# Designing a nanobody against a nucleotidyltransferase domain

This site sets exposed aromatic rings among charged side chains, so a binder faces the problem of covering an oily surface without stranding polar groups away from water. The target is a polymerase beta nucleotidyltransferase domain-containing protein from Anaerolineae.

Target sequence: MSIDIKAAKKSFVARQQKRFEQQETIRIAVLDKVRKAIPAIVARYADVEAVYLFGSILRPGAFTYDSDIDVAVEKISAEEYFRLWQDLETALPDWAIDLRDLPPDTNFTRQIYRTGEKIYGG

Starting nanobody: QVQLVESGGGLAQAGGSLRLSCAASGRTSSSAAMAWFRQPPGKEREFVAAGRRNSSYAYYADSVKGRFTISRDNAKNTVYLQMNSLKPEDTAVYYCAAEARSPFESAEGYDYWGQGTQVTVSS

Modelled complex:
């Protein structure tokens, strides 16, 4: 008994494409949601200068159901940081929020400025 | 699953210092909060301090601000609580908690707990 190798390869490729498309549907929907929800929440925080998305949510095929939503915030006090994180978790209860501060003159902050998507601020 | 093991408790004099450790094993989220709680004799468990792996910020209960410091060694997957200027009122079982969703100050918000370590401060 022999296996039709061409049919098996075609079936495998089709399943991989369907999985990619399903993951992309989730990523795009979550991205659209956070682009609206996060700025509305952050607007209540007077000292925040900017907010960026980064990480897998910005990359096609990289965001899965188990992914964090990666958010960076520029200029926030320690007390307000924990309050903002709490507000974001409450507003987005299906997702873990990786809230990062942006300390000046760090490689991380430069990377966020270069590759992140600014969703709040001037 | 995450397992948390506290250590470093014991007897201290008022004005003294102790350092608690909380070693985590298993899979921990880089985005989740880790916190210290305590349960004084005859009282409910109360919040002490919280921190997150990817932020240098820490949040403290008013009763411990300026005296206690939370810190983290990510390489060892360990959280510390440095307790200085100890008072008899700091006597409690201290618990480490991990993997908070909101609210971070409430015990109900944490998925994982250690067994606790006793701290006793004599006058």
């Amino acid at each position: 008994m022999s296996i039709d190798i061409k049919a098996a390869k075609k079936s495998f490729v089709a399943r991989q494409q369907k999985r990619f498309e399903q993951q992309e549907t989730i990523r795009i929907a979550v991205l659209d949601k956070v682009r609206k929800a996060i700025p509305a929440i952050v607007a209540r925080y007077a000292d925040v200068e900017a907010v960026y998305l980064f990480g897998s949510i910005l990359r096609p095929g990289a965001f899965t159901y188990d992914s964090d939503i990666d958010v960076a915030v520029e200029k926030i006090s320690a007390e307000e940081y924990f309050r903002l994180w709490q507000d974001l978790e409450t507003a987005l209860p299906d997702w873990a929020i990786d809230l990062r501060d942006l300390p000046p003159d760090t490689n991380f902050t430069r990377q966020i400025y270069r590759t992140g998507e600014k969703i709040y601020g001037g | 699953q995450v397992q948390l093991v506290e250590s470093g408790g014991g007897l201290a004099q008022a004005g003294g210092s102790l350092r608690l450790s909380c070693a985590a094993s298993g899979r921990t989220s880089s985005s989740a909060a880790m916190a210290w709680f305590r349960q004084p004799p005859g009282k409910e468990r109360e919040f002490v301090a919280a921190g997150r792996r990817n932020s240098s910020y820490a949040y403290y209960a008013d009763s411990v601000k300026g005296r206690f410091t939370i810190s983290r060694d990510n390489a060892k997957n360990t959280v510390y609580l440095q307790m200085n200027s100890l008072k008899p009122e700091d006597t409690a079982v201290y618990y480490c908690a991990a993997e908070a969703r909101s609210p971070f100050e409430s015990a109900e918000g944490y998925d994982y707990w250690g067994q606790g370590t006793q701290v006793t401060v004599s006058s």

All structures and binding effects here are computed rather than measured. Numbering runs sequentially along each chain, not by an antibody scheme. Every mutation is in the binder, and each step is compared with the parent, the best design so far.

## Step 1: S55R

Q: I only have budget for variants predicted to improve binding. Does S55R qualify?

A: It doesn't; predicted binding falls sharply. In the binder's CDR2, S55 rests against target Y81 and hydrogen-bonds to target D101. The arginine variant has no reliable placement on the target. Although its charge suits the aspartate, arginine may be too large here.

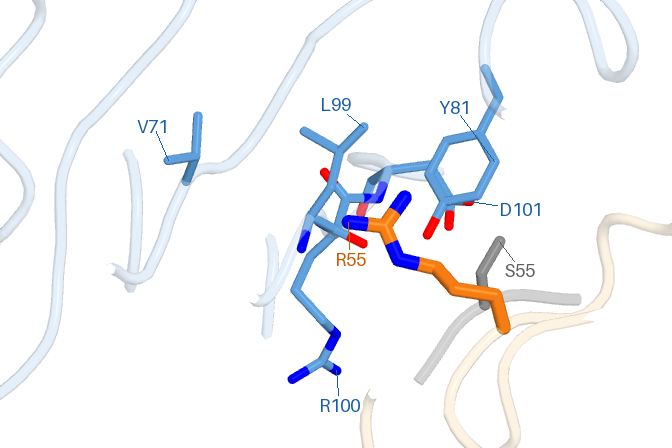
S55R overlaid on the parent's pose, with the old side chain gray, the new one orange, and target residues including Y81 and D101 blue. These views use one predicted model apiece and draw its polar contacts as dashes; the discussion ignores those that don't recur across predictions.

## Step 2: Y57N+S102N+F104Y

Q: Is predicted binding preserved in the Y57N+S102N+F104Y variant?

A: No, it is expected to be greatly reduced. In the parent, CDR2's Y57 lies across target I76, S77, A78, Y81 and D101. In CDR3, S102 meets target Q86, and F104 covers target F82 and W85. No convincing complex emerges for the variant, and the loss cannot be assigned to any one mutation.

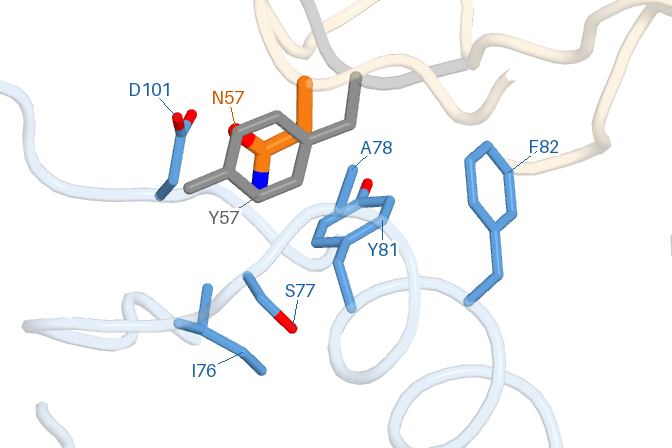
Y57N beside target I76, A78, Y81 and D101.

## Step 3: Y57M+R101L+F104E

Q: True or false: with Y57M+R101L+F104E, the binder is predicted to bind less well than the parent.

A: True, the predicted loss is large, and the pose is uncertain. CDR3 gives up R101, which hydrogen-bonds to the backbone of target P93, while binder positions 57 and 104 lose their rings. Glutamate is plausibly a poor partner for the target's aromatic patch, but its effect is not isolated.

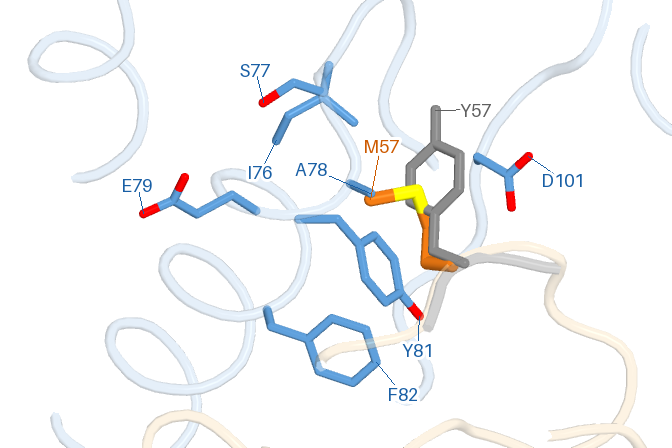
Y57M overlaid on the parent's pose near target A78, Y81 and D101.

## Step 4: R52K

Q: What's the predicted binding outcome of R52K?

A: A modelled improvement, so R52K is carried forward. CDR2's R52 packs against target Y81, F82 and W85, hydrogen-bonding to Y81 and the backbone of target I97 and L99. Lysine keeps the packing without those bonds.

Elsewhere, binder R101 gains contact with target E89, and the backbone of binder F104 bonds to target Q86, although binder S55 loses its bond to target D101. The slimmer cation may let CDR3 settle against the target helix.

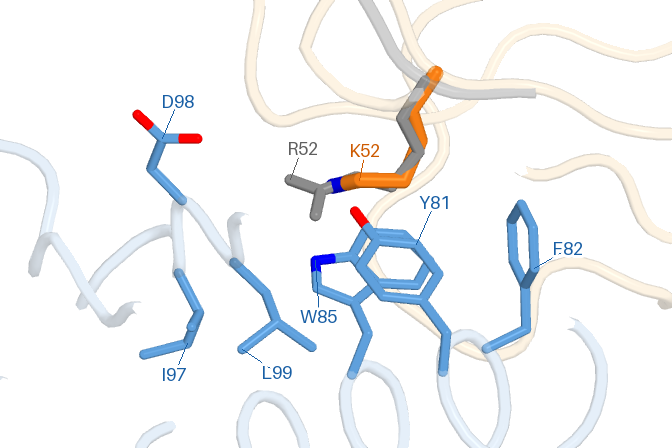
R52K among target Y81, F82, W85, I97 and L99.

## Step 5: F104K

Q: Does F104K qualify for a budget reserved for predicted gains?

A: It doesn't; computed binding drops steeply. Binder F104 sits against target F82, W85 and Q86, and with lysine there is no dependable pose. A flexible, charged chain probably cannot replace a nonpolar ring on this surface.

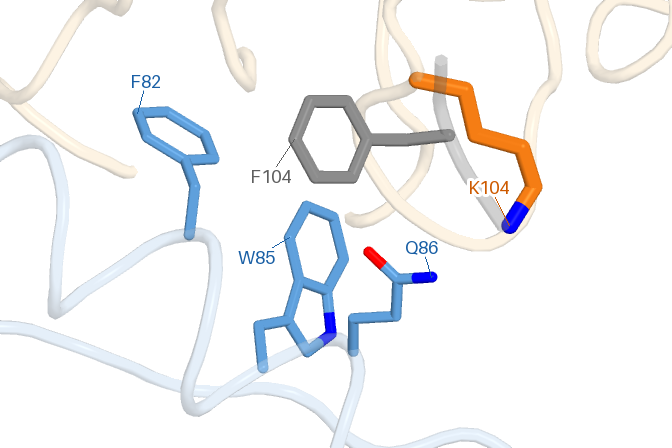
F104K facing target F82, W85 and Q86.

## Step 6: Y59D+R101S+P103A

Q: Does the Y59D+R101S+P103A variant preserve modelled binding?

A: No, modelled binding is far weaker. In the parent, CDR2's Y59 contacts target E79 and F82. Binder R101 forms a salt bridge with target E89 and bonds to the backbone of target P93 and W95, while CDR3's P103 grazes target Q86. The variant cannot be placed with confidence. Losing the salt bridge could contribute, as could putting an acid beside target E79.

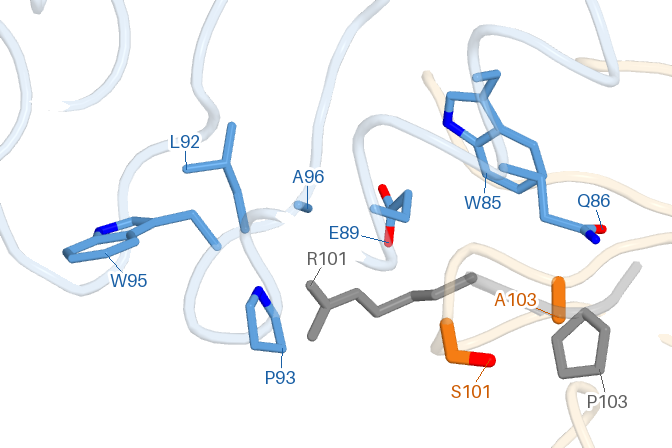
R101S+P103A overlaid on the parent's pose near target Q86, E89, P93 and W95.

## Step 7: N54R+A100I+P103Y

Q: True or false: N54R+A100I+P103Y leaves predicted binding below the parent's.

A: True, predicted binding is far lower. CDR2's N54 hydrogen-bonds to target D98 and, through its backbone, to target R100. In CDR3, A100 and P103 only brush target W85 and Q86, respectively. All three replacements are bulkier, so crowding is possible, but no trustworthy pose shows where.

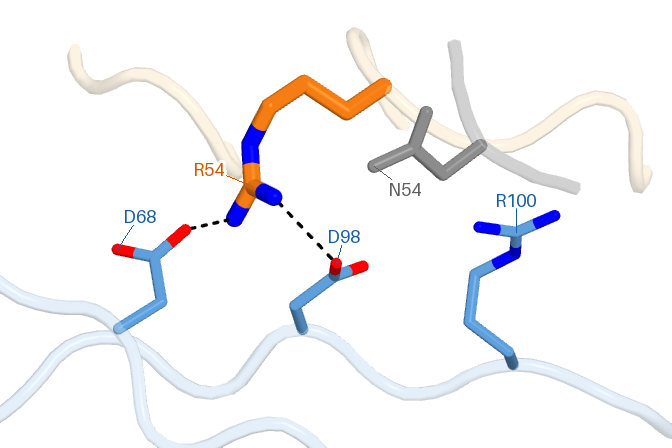
N54R near target D68, D98 and R100.

## Step 8: F104H

Q: What is F104H expected to do to binding?

A: A large reduction is predicted, and the binder's placement becomes unclear. Histidine keeps a ring at position 104, but a smaller, more polar one. Together with F104K, this suggests that target F82 and W85 favor a hydrophobic partner here.

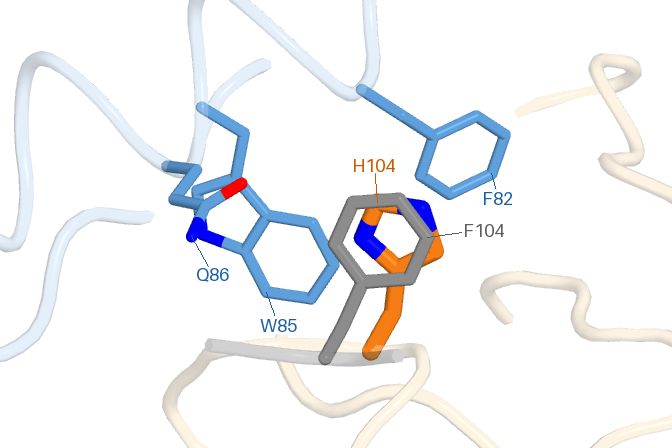
F104H beside target F82, W85 and Q86.

## Step 9: K52M

Q: I can only fund predicted improvements. Does K52M make the cut?

A: It doesn't; predicted binding goes down. Like lysine, methionine contacts target Y81, F82 and W85. However, binder R101 loses its packing against target E89 and its bond to target W95, and binder F104 loses its packing against target W85. Lysine's compact positive tip may suit these rings better than either neutral methionine or arginine's broader head.

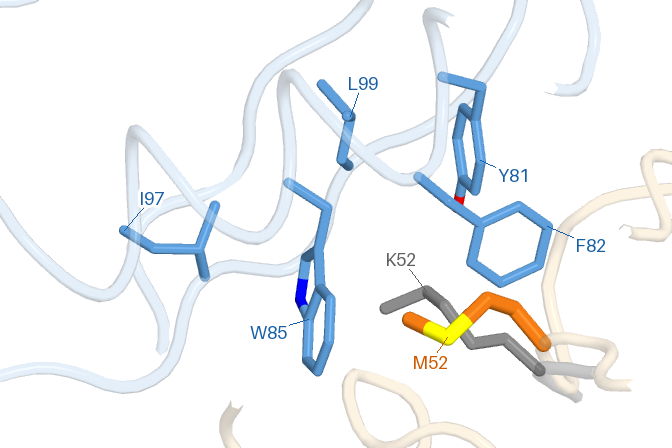
K52M among target Y81, F82 and W85.

## Step 10: Y57G

Q: Is computed binding preserved with Y57G?

A: No, computed binding is reduced. Glycine gives up tyrosine's broad packing and its hydrogen bond to the backbone of target I76, and only skims target A78, Y81 and F82. New contacts, from binder A50 to target F82 and binder S56 to target D101, apparently do not make up for the missing side chain.

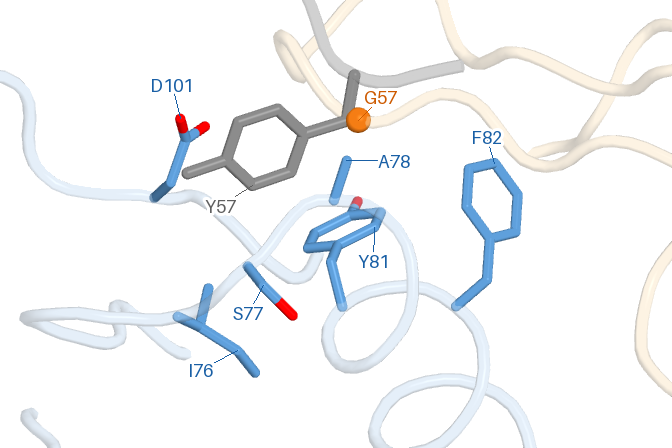
Y57G near target I76, A78, Y81 and F82.

## Step 11: S31T+G51V+Y57I

Q: True or false: with S31T+G51V+Y57I, modelled binding falls short of the parent's.

A: True, the modelled loss is large. In the parent, CDR1's S31 touches target D98, CDR2's G51 scarcely reaches target F82, and Y57 covers the patch around target A78. Each replacement branches next to the backbone, which might strain the loops, but without a credible pose the cause stays open.

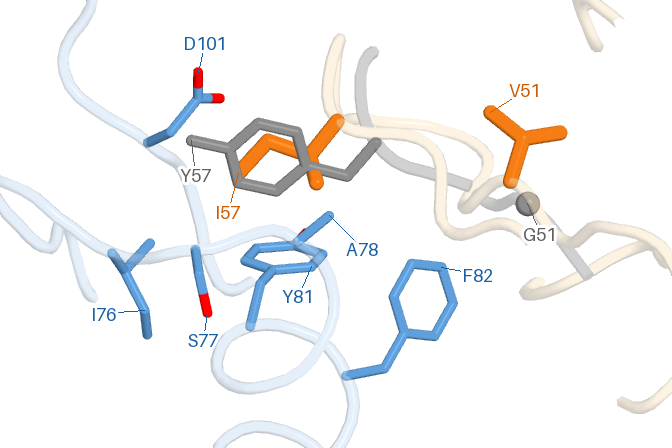
G51V+Y57I near target A78, Y81, F82 and D101.

## Step 12: Y57L

Q: What's the computed binding outcome of Y57L?

A: A predicted improvement, and Y57L joins R52K in the parent. Leucine gives up tyrosine's contacts with target I76 and S77 but still fits against target A78, Y81 and D101. Binder S55 regains its hydrogen bond to target D101. This spot seems to reward well-shaped nonpolar bulk without requiring a ring.

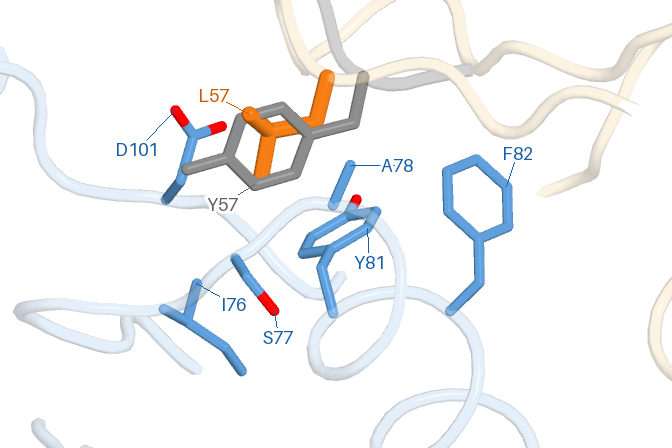
Y57L beside target I76, S77, A78, Y81 and D101.

## Step 13: S102A

Q: If my budget covers only predicted gains, does S102A qualify?

A: It doesn't; predicted binding is about flat, so the parent stays. Binder S102 lightly touches target W85, Q86, E89 and T90, whereas alanine sits more firmly against Q86. The hydroxyl appears dispensable, but the closer contact brings no clear benefit.

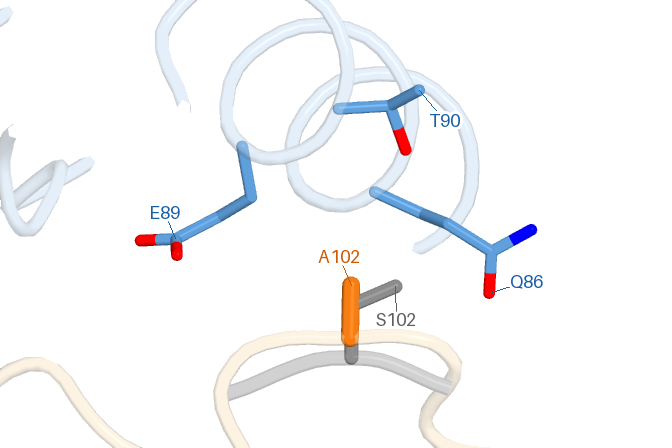
S102A near target Q86, E89 and T90.

## Step 14: N54S+A100G+S102A

Q: Is predicted binding preserved with N54S+A100G+S102A?

A: Preserved and improved in the prediction, so all three mutations are carried forward. Binder S54 lacks asparagine's bond to target D98 but keeps the packing and backbone hydrogen bond with target R100. Binder G100 still only grazes target W85, binder A102 rests on target Q86, and binder R101 loses its bond to target W95.

Since S102A alone is neutral, the gain probably involves N54S, A100G or the combination. The contacts do not explain it.

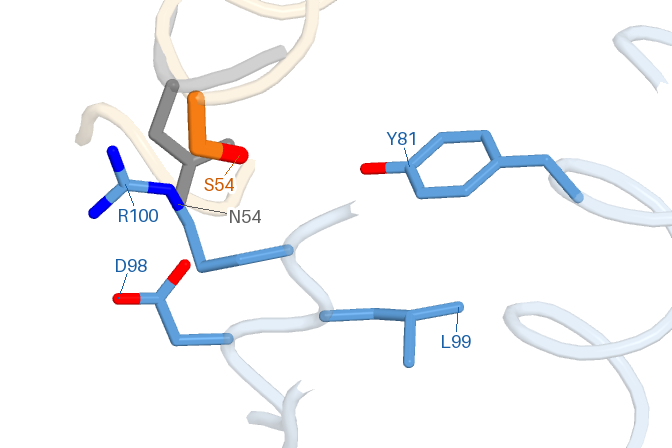
N54S beside target Y81, D98, L99 and R100.

## Step 15: S54A+S56G+P103M

Q: True or false: S54A+S56G+P103M is expected to weaken binding relative to the parent.

A: True, it is predicted to bind less well. Binder A54 still touches target R100 but loses the backbone hydrogen bond. CDR2's position 56 stays in marginal contact with target D101, and binder M103 finds no steady partner. A backbone bond to target Q86 shifts from binder F104 to A102. The loops may be rearranging, though no single mutation can be blamed.

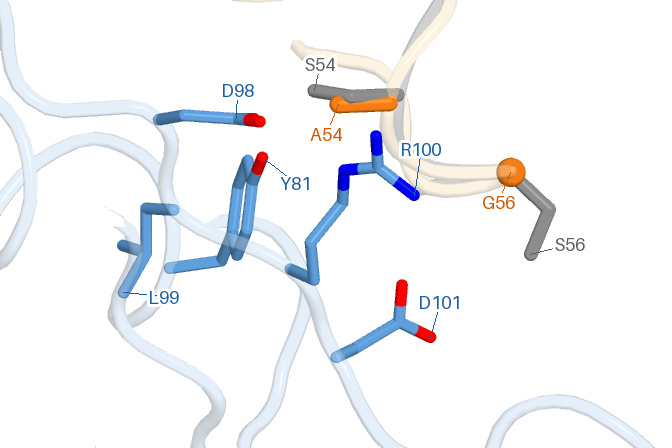
S54A+S56G near target D98, R100 and D101.

## Step 16: L57I

Q: What's the modelled binding outcome of L57I?

A: A predicted reduction, so leucine stays. Isoleucine keeps the contacts with target A78, Y81 and D101 and adds target F82, so the contacts alone do not account for the loss. Its branch, closer to the backbone, may suit the loop less well.

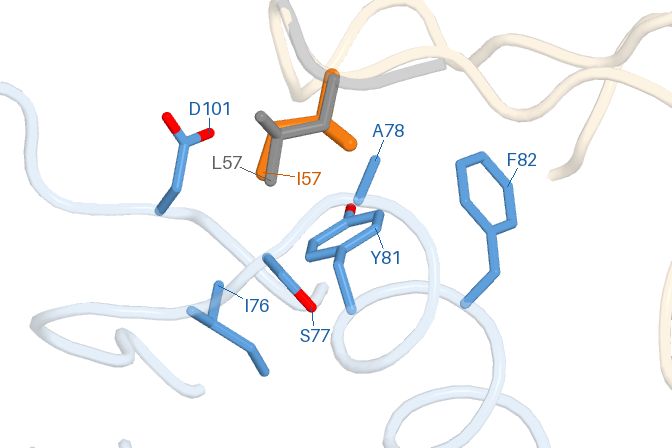
L57I among target A78, Y81, F82 and D101.

## The resulting design: R52K+N54S+Y57L+A100G+S102A

The best design comes from step 14. It is predicted to bind far better than the starting nanobody, with a confidently modelled interface.

Final sequence: QVQLVESGGGLAQAGGSLRLSCAASGRTSSSAAMAWFRQPPGKEREFVAAGKRSSSLAYYADSVKGRFTISRDNAKNTVYLQMNSLKPEDTAVYYCAAEGRAPFESAEGYDYWGQGTQVTVSS

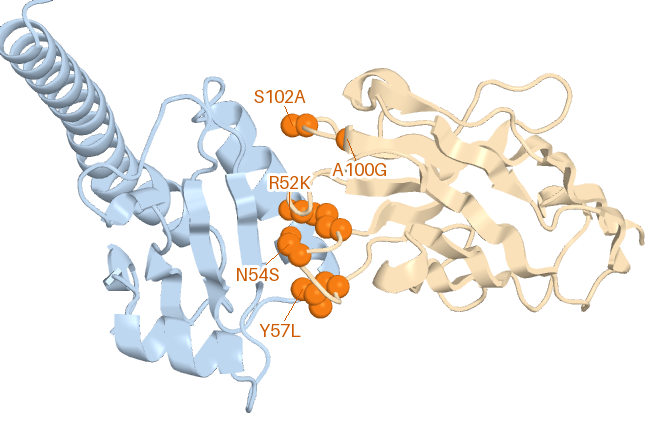
The whole final complex, with the target pale blue, the binder pale orange, and side chains that differ from the start as orange spheres.

## What this target wants from a binder

The predictions favor a binder that covers the target's aromatic patch of Y81, F82 and W85. On the binder, that means lysine at 52 against all three rings, leucine at 57 against target A78 and Y81, and phenylalanine at 104 against target F82 and Q86. Binder A33 and Y59 complete the cover.

Around this core, the favored design has small side chains at binder positions 54, 55, 100 and 102, with S54 and S55 hydrogen-bonding to target R100 and D101, respectively. Binder R101 and framework K65 form salt bridges with target E89 and E79, though neither is tested alone.

The predictions argue against arginine at binder position 55, lysine or histidine at 104, methionine in place of lysine at 52, and glycine or isoleucine in place of leucine at 57. Side-chain fit appears to matter more than keeping every hydrogen bond, since each predicted improvement gives up some hydrogen bonding.